# Redesigning a nanobody against an Aureimonas prevent-host-death protein

The target, a prevent-host-death protein from Aureimonas (possibly just one domain of it): MFVPKGDEHLTLADCARAKRNCALLIKARGKVPILLEIWEDIKAFERQLMNNDNLDLEVEMALRGAA

The starting binder, a nanobody (VHH): QVQLQESGGGLVQAGGSLTLSCAVSGLENDNYPLGWFRQAPGKEREFVAAILVLLQLAYYTDSVKGRFTISRDNAKNTVFLQMNSLKPEDTAVYYCAANLNVSFRRFRRPSFYKYWGQGTQVTVSS

Backbone model:
């Protein structure tokens, strides 16, 4: 994942907090379109962070195997 | 029509405190992100803090965590940035910003925000 220049230091913990609060709002207010939109946005970003972590591990394993 | 107006800037000694205010008009709901950005001479505008009102969460750039607090009044007309333990590195023009959209991925980017105040100067001397 290319992280654009700026303050892109959100973590998986930030995603978890955002997801929890969004889920509570969906339960309280229903499936309002703006809540569903941001829910999907948080999940997409979380997936991007997880994919980067998995790639880093795969690269490290490949480097160890080559050695 | 969304309008933002900052106030509260000034000259302060290192270690001091200052409260910035942003008067907000033309926003009629609680869904919008509100943020503070700053720009030092010769540098790009950078994220300082934002309140994601919809999610009831606040986020801060690492260099200000524990020193700055973003908040909003009960009437939802004013956004505040409480700045404590100020350092010379905090010297900049501070801008209040808003958008009519919500984005978890982009709320820390200046390019996300459509509405900006004119800025207020904060100068921290040693």
């Amino acid at each position: 994942m290319f992280v654009p220049k700026g303050d892109e230091h959100l973590t998986l913990a930030d995603c978890a907090r955002a997801k929890r609060n969004c889920a509570l709002l969906i339960k309280a207010r229903g499936k309002v379109p703006i809540l569903l939109e941001i829910w999907e946005d948080i999940k997409a970003f979380e997936r991007q962070l997880m994919n980067n972590d998995n790639l880093d591990l795969e690269v490290e394993m490949a480097l160890r195997g080559a050695a | 029509q969304v309008q933002l107006q900052e106030s509260g800037g000034g000259l302060v000694q290192a270690g001091g405190s200052l409260t910035l205010s942003c008067a907000v008009s033309g926003l009629e709901n609680d869904n919008y992100p509100l943020g503070w950005f700053r720009q030092a001479p010769g540098k790009e505008r950078e994220f300082v803090a934002a309140i994601l009102v919809l999610l009831q969460l606040a986020y801060y750039t690492d260099s200000v965590k524990g020193r700055f607090t973003i908040s909003r009044d009960n009437a939802k007309n004013t956004v505040f940035l409480q700045m404590n333990s100020l350092k010379p590195e905090d010297t900049a023009v501070y801008y209040c910003a808003a958008n009519l959209n919500v984005s978890f991925r982009r709320f820390r980017r200046p390019s996300f925000y459509k509405y900006w105040g004119q800025g207020t100067q904060v100068t921290v001397s040693s």

The site lay mostly on target helices. One stretch ran from D14 through A18 and N21 to L25, and another presented I34, L35, I38, D41, I42 and F45. Beside them was a target loop carrying D7, E8 and L10. The nanobody approached with CDR2 (L54, L55, L57, Y59) and CDR3 (V102, F104, R105, F107, R108). Numbering is sequential along each chain and follows no antibody scheme.

Structures and outcomes were computed, not measured, with each change judged by how a structure prediction model scored the interface. Every trial was built on and compared with the best design so far, called the parent sequence.

## CDR3 beside the target's acidic residues

Trial 1 made three replacements in the binder: A58T, R105A and R109S. R105 had formed a salt bridge and a backbone hydrogen bond with target D41 and leaned on F45. R109 had only grazed target D7, and A58 had no consistent contact.

Predicted affinity was higher, and this variant became the parent sequence. A105 kept the F45 contact but lost both links to D41, while T58 and S109 made no lasting contacts. Binder R108 traded its packing on target D7 for a hydrogen bond to the backbone of E8, and binder L55 and V102 lost touch with target A18 and I34, respectively. The contacts did not explain the gain, and no single replacement could be credited, though the salt bridge was evidently dispensable in this combination.

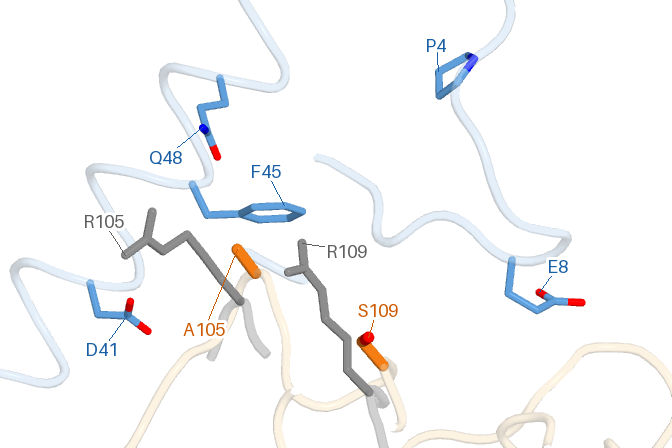
R105A and R109S near target E8, D41 and F45, with old side chains in gray, new ones in orange and target residues in blue. In every panel, a dashed line is a polar contact in that particular model; only those that persist from model to model count as bonds in the text.

Trial 2 tested R108N in CDR3. The arginine had rested against target L10 while hydrogen bonding to the E8 backbone.

This variant ranked lower. N108 merely brushed target P4 and E8 and kept neither interaction. Arginine has a long hydrocarbon stem that can lie against a leucine, and the short, polar asparagine probably offered no substitute for it.

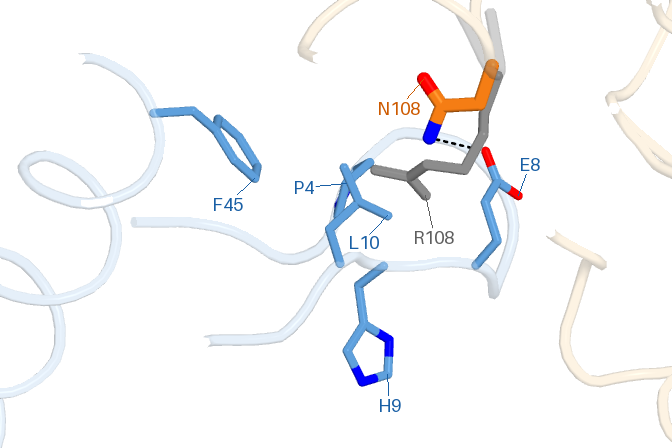
R108N with target P4, E8, H9 and L10.

## CDR2 and CDR3 on the helical face

In trial 3, Y59M replaced a CDR2 tyrosine that had lain against target L10 and D14.

The change was computed to be unfavorable. The model could not place the variant with confidence, so there were no new contacts to interpret. One possibility is that a flexible methionine fitted this spot less well than tyrosine's flat ring of that particular size.

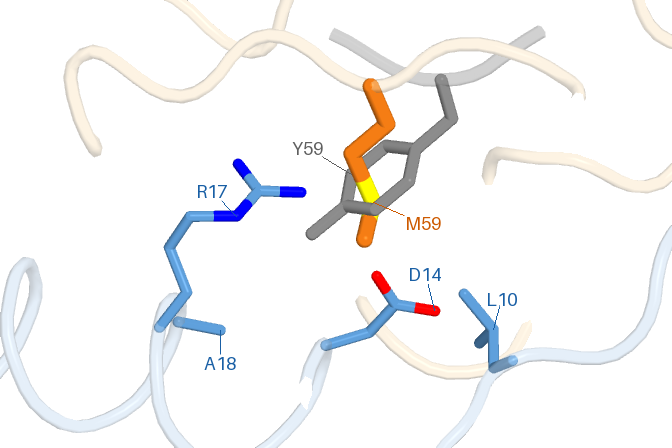
Y59M beside target L10, D14, R17 and A18.

Trial 4 introduced L55F. This CDR2 leucine had sat against target C22 and I38, between the two helical stretches, and made a backbone hydrogen bond with N21.

By the model, the variant was less likely to bind, and its position on the target was uncertain. Phenylalanine preserves the nonpolar character, so shape was the likelier problem: a rigid ring may have been too bulky for the space between the helices.

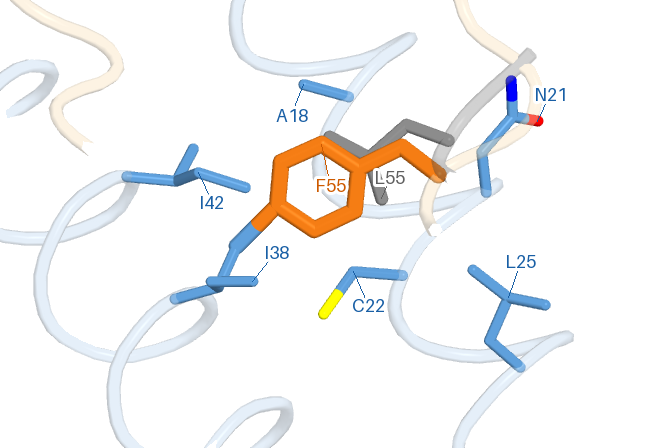
L55F among target A18, N21, C22, L25 and I38.

Trial 5 moved one residue along to L54N, where the binder's leucine had touched target L25 and L35.

Predicted affinity was lower, and no reliable binding arrangement emerged. Asparagine is close to leucine in size, but its amide needs hydrogen bond partners that two leucine side chains cannot supply. That suggested this patch called for a nonpolar residue.

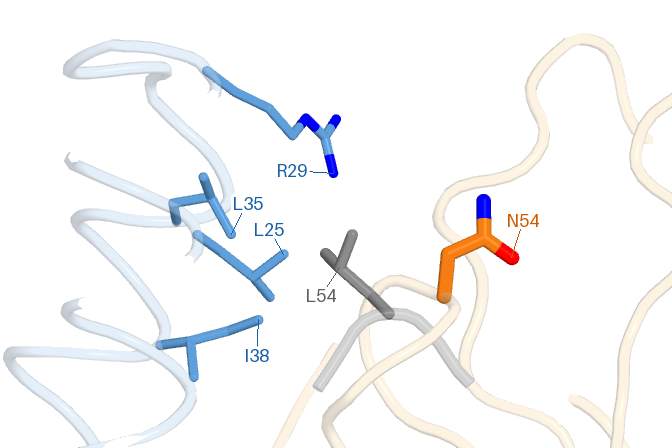
L54N near target L25, R29, L35 and I38.

Trial 6 returned to the leucine lying against target C22 and I38 and hydrogen bonded through the backbone to N21, this time with L55Y.

It was inferior by the score, again without a trustworthy placement. Tyrosine brings the same ring as phenylalanine plus a hydroxyl, so the two results together pointed to a poor fit for aromatic side chains here.

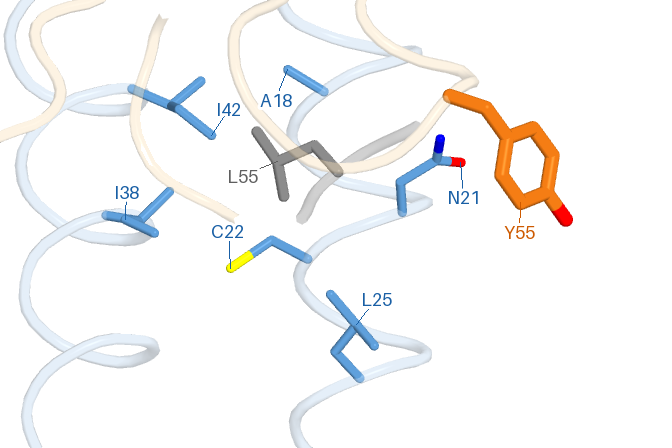
L55Y, laid onto the earlier design's pose, with target A18, N21, C22, L25 and I38.

In trial 7 the replacement was F104V. This CDR3 phenylalanine had reached target L10, D14, C15, A18, I42 and F45, and made a backbone hydrogen bond with D41.

The variant ranked lower, and the model was unsure where it belonged on the target. The ring had bridged the loop and both helical stretches. Valine is also hydrophobic, but was probably too short to fill that pocket.

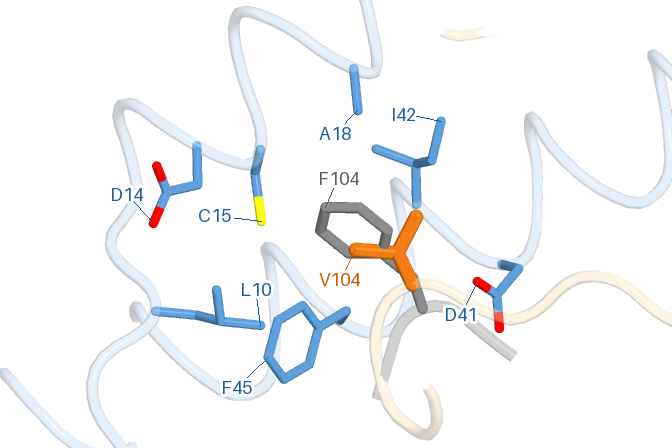
F104V surrounded by target L10, D14, C15, A18, I42 and F45.

## Around the rim of the site

Trial 8 tried R108L, removing the arginine that touched target L10 and hydrogen bonded to the backbone of E8.

The replacement was computed to be favorable and joined those from trial 1 in the parent sequence. L108 lay along target E8, H9 and L10 without the hydrogen bond. Elsewhere, binder L55 lost contact with target I38, and binder F104 with target C15. With asparagine ranking below arginine and leucine above it, the likely requirement was nonpolar surface against the loop. Positive charge seemed unnecessary, despite the acidic residues nearby.

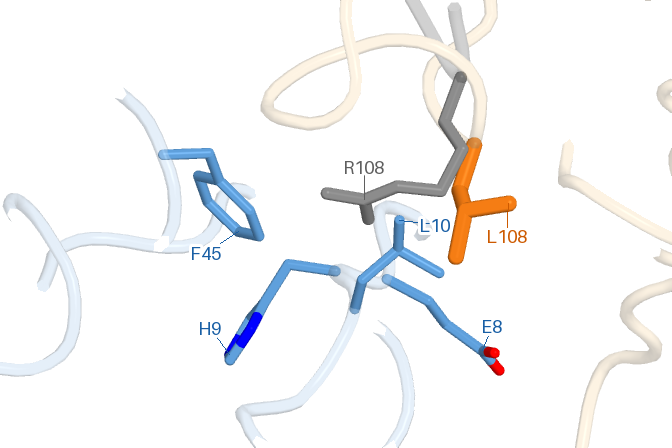
R108L alongside target E8, H9, L10 and F45.

Trial 9 made L57H in CDR2, where the leucine's only contact in the parent sequence had been target A18.

By the model, this design was less likely to bind. H57 nevertheless touched target R17, A18 and N21 and hydrogen bonded to N21. Binder L54 shifted from target L25 toward I34 and I38, and binder L55 regained I38. The added contacts did not account for the result, although partly burying a polar ring may have cost more than the hydrogen bond returned.

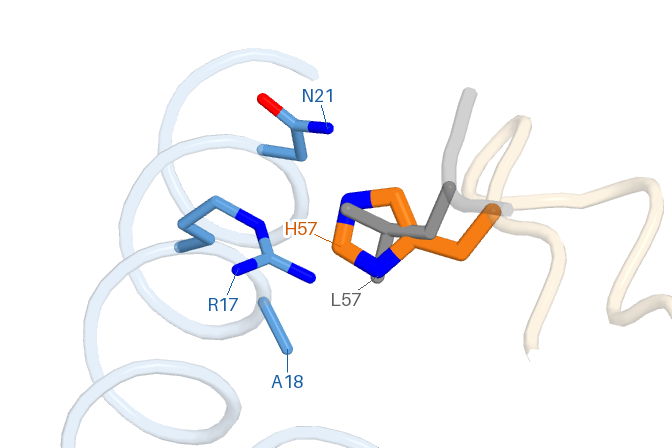
L57H with target R17, A18 and N21.

Trial 10 tested N101H, at a CDR3 position that had made no persistent contact with the target.

Predicted affinity was essentially unchanged, so the parent sequence stayed. The histidine did not engage the target either, which probably explained the lack of effect.

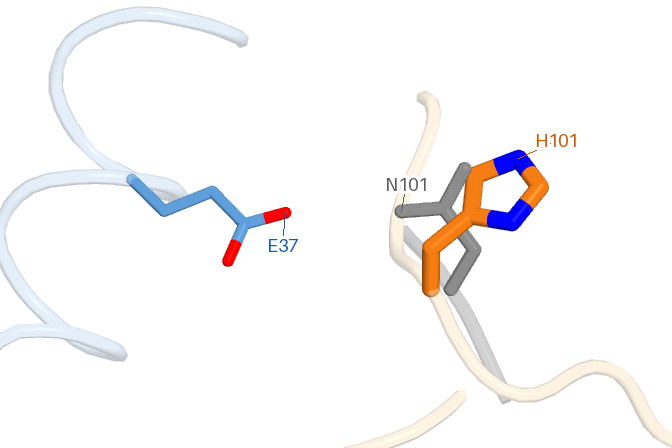
N101H shown with target E37.

Trial 11 replaced the same noncontacting asparagine with a smaller residue, N101S.

It ranked about level with the parent sequence and was not kept. Serine also found no steady partner. Position 101 appeared to contribute little, whether its polar side chain was large or small.

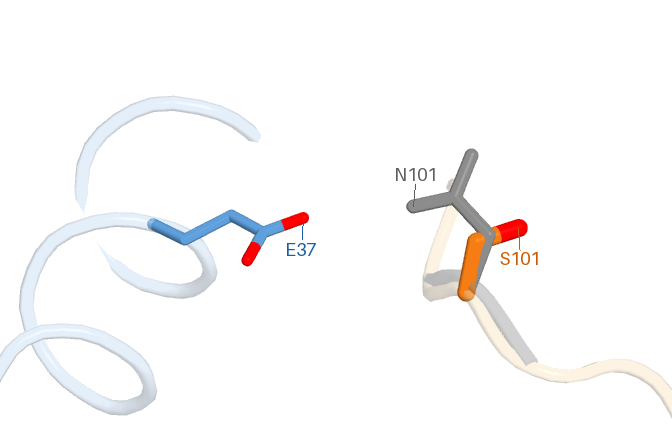
N101S shown with target E37.

## Across the helices and the L10 patch

Trial 12 combined Y32F in CDR1, L55I in CDR2 and F107I in CDR3. Y32 had no stable contact, L55 had touched target N21 and C22 with its backbone hydrogen bond to N21, and F107 had rested on target L10.

The combination was computed to be neutral and was not carried forward. I55 kept the hydrogen bond and touched target A18, C22, L25 and I38, while neither F32 nor I107 held a contact. Binder Q56 and T58 gained backbone hydrogen bonds with target N21 and R17, respectively. Binder L54 moved from target L25 to I34, which binder N31 no longer touched. These changes may have offset one another, or each may have mattered little.

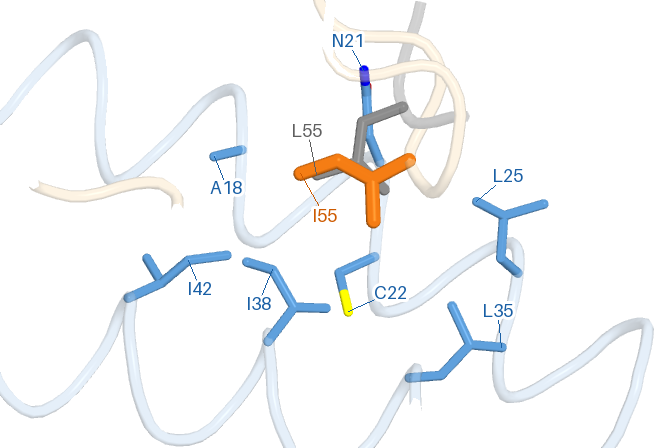
L55I among target A18, N21, C22, L25 and I38.

Trial 13 made A105L. The CDR3 alanine, introduced in trial 1, had touched only target F45.

Predicted affinity was lower. L105 kept the F45 contact and restored a backbone hydrogen bond with target D41, and binder L55 regained target I38, so lost contacts were not the explanation. Since the design with arginine here had also ranked below one with alanine, a small side chain may have suited this spot, though the arginine comparison involved other replacements.

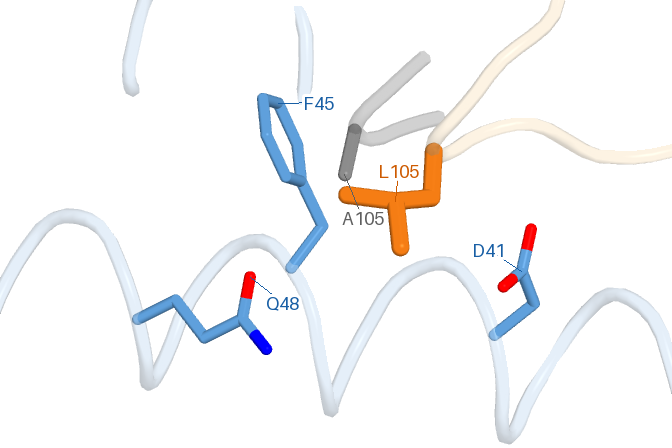
A105L next to target D41, F45 and Q48.

Trial 14 tested L55I alone, replacing the leucine that touched target N21 and C22 and made the backbone hydrogen bond with N21.

The score did not meaningfully separate it from the parent sequence, which was retained. As in trial 12, I55 kept that bond and reached target A18, C22, L25 and I38, and binder Q56 gained a backbone hydrogen bond with N21. Binder L54 exchanged target L25 for I34 and I38, and binder N31 lost I34. The position seemed to accept either branched aliphatic residue, in contrast to the two rings.

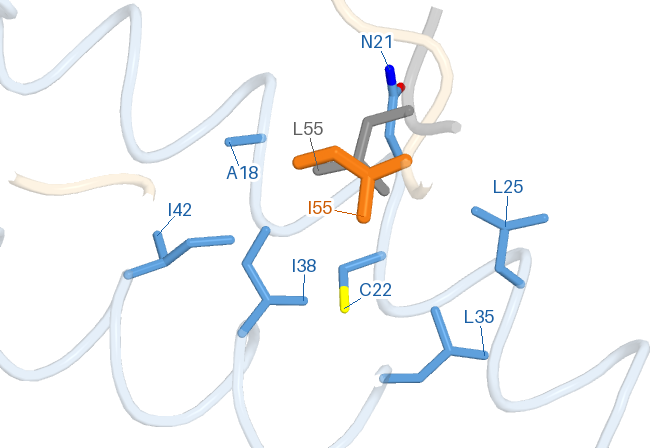
L55I by itself, with target A18, N21, C22, L25 and I38.

Trial 15 introduced V102F in CDR3. The valine had touched only target I38.

Predicted affinity was much higher, and the variant became the parent sequence. F102 lay against both I38 and D41 of the target, and nearby binder F104 picked up contacts with target D14 and C15. The larger ring probably covered helix surface that valine had left exposed, and it may also have helped seat F104 in its pocket.

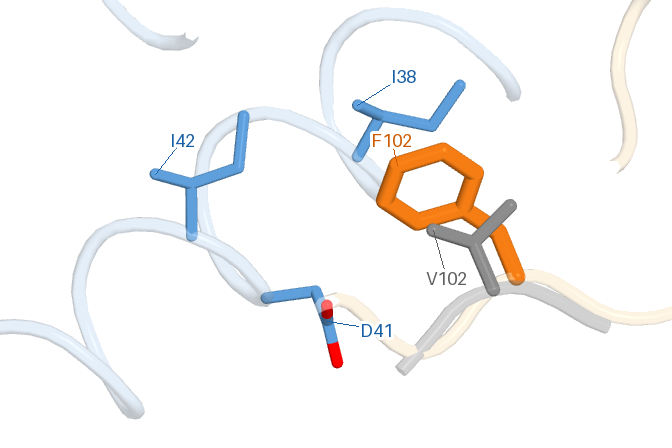
V102F against target I38, D41 and I42.

Trial 16 combined L55I, F102E and F104I. L55 had touched target N21 and C22, and F102 had covered I38 and D41. F104 had filled the pocket formed by target L10, D14, C15, A18, I42 and F45.

This design ranked far lower. E102 hardly reached I38. I104 kept L10, I42, F45 and the backbone hydrogen bond with D41, against which it also packed, but lost D14, C15 and A18. I55 touched C22, L25 and I38, while binder N31 and Y32 both came away from target I34. Because L55I alone had been neutral, the CDR3 replacements were the likelier causes, although their shares could not be separated. Glutamate put a negative charge near target D41, and isoleucine seemed unable to span the pocket.

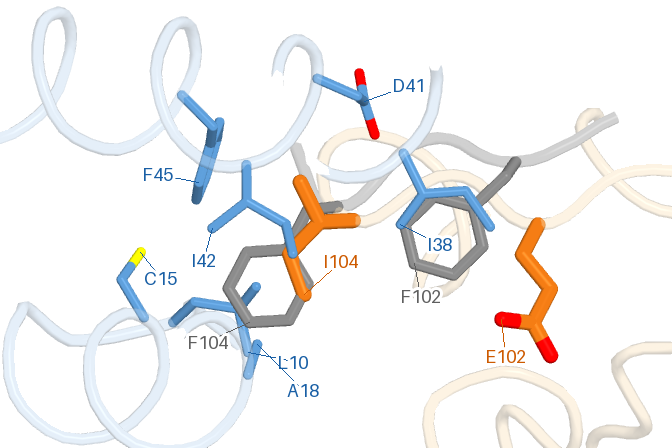
F104I and F102E with target L10, C15, A18, I38, D41, I42 and F45.

Trial 17 tested Y59W, at a CDR2 tyrosine whose contact in this parent sequence had been target L10.

The variant was inferior by the score. W59 still touched L10 and gained nothing else, so the contacts offered no clear reason. With methionine also unfavorable, tyrosine's particular shape or its hydroxyl may have mattered more than hydrophobic bulk.

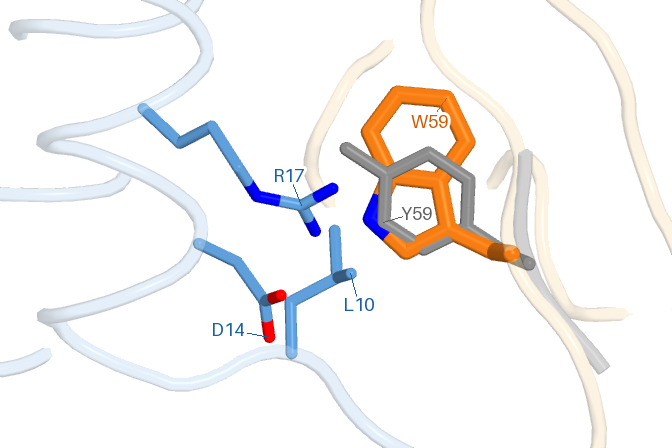
Y59W beside target L10, D14 and R17.

## The resulting interface

The best design overall came from trial 15 and carried A58T, V102F, R105A, R108L and R109S: QVQLQESGGGLVQAGGSLTLSCAVSGLENDNYPLGWFRQAPGKEREFVAAILVLLQLTYYTDSVKGRFTISRDNAKNTVFLQMNSLKPEDTAVYYCAANLNFSFARFLSPSFYKYWGQGTQVTVSS

It ranked far above the starting nanobody, although its predicted interface was only moderately confident. Beyond the CDR2 and CDR3 contacts, binder N31 and Y32 touched target I34. Framework residues F47, T61 and D62 gathered around target E8, with T61 and the D62 backbone forming hydrogen bonds, though D62 also brought a like charge close to it.

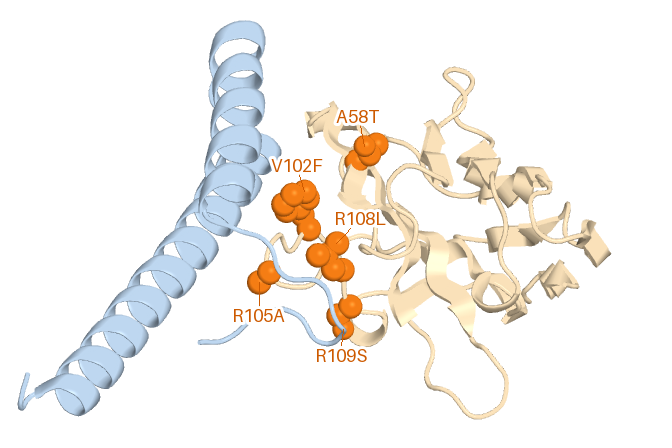
The final complex, with the target in pale blue, the binder in pale orange and side chains that differ from the start as orange spheres.

## What the predictions favored

The predictions favored a largely nonpolar binding surface with closely matched shapes. In CDR3, that meant phenylalanine at 102 over target I38 and D41, phenylalanine at 104 in the pocket between target L10, A18, I42 and F45, and leucine at 108 along the E8 to L10 loop. Alanine was preferred to leucine at 105, next to target F45. In CDR2, they favored leucine at 54 against target L25 and L35, leucine or isoleucine at 55 near C22, leucine at 57 over A18, and tyrosine at 59 on L10. Position 101 was indifferent to the replacements tried.

The changes to avoid, by the model, were aromatic rings at 55, asparagine at 54 or 108, histidine at 57, methionine or tryptophan at 59, a smaller side chain at 104 and, less certainly, an acid at 102. The target's acidic residues did not need arginine partners, and extra contacts or hydrogen bonds alone did not guarantee higher predicted affinity.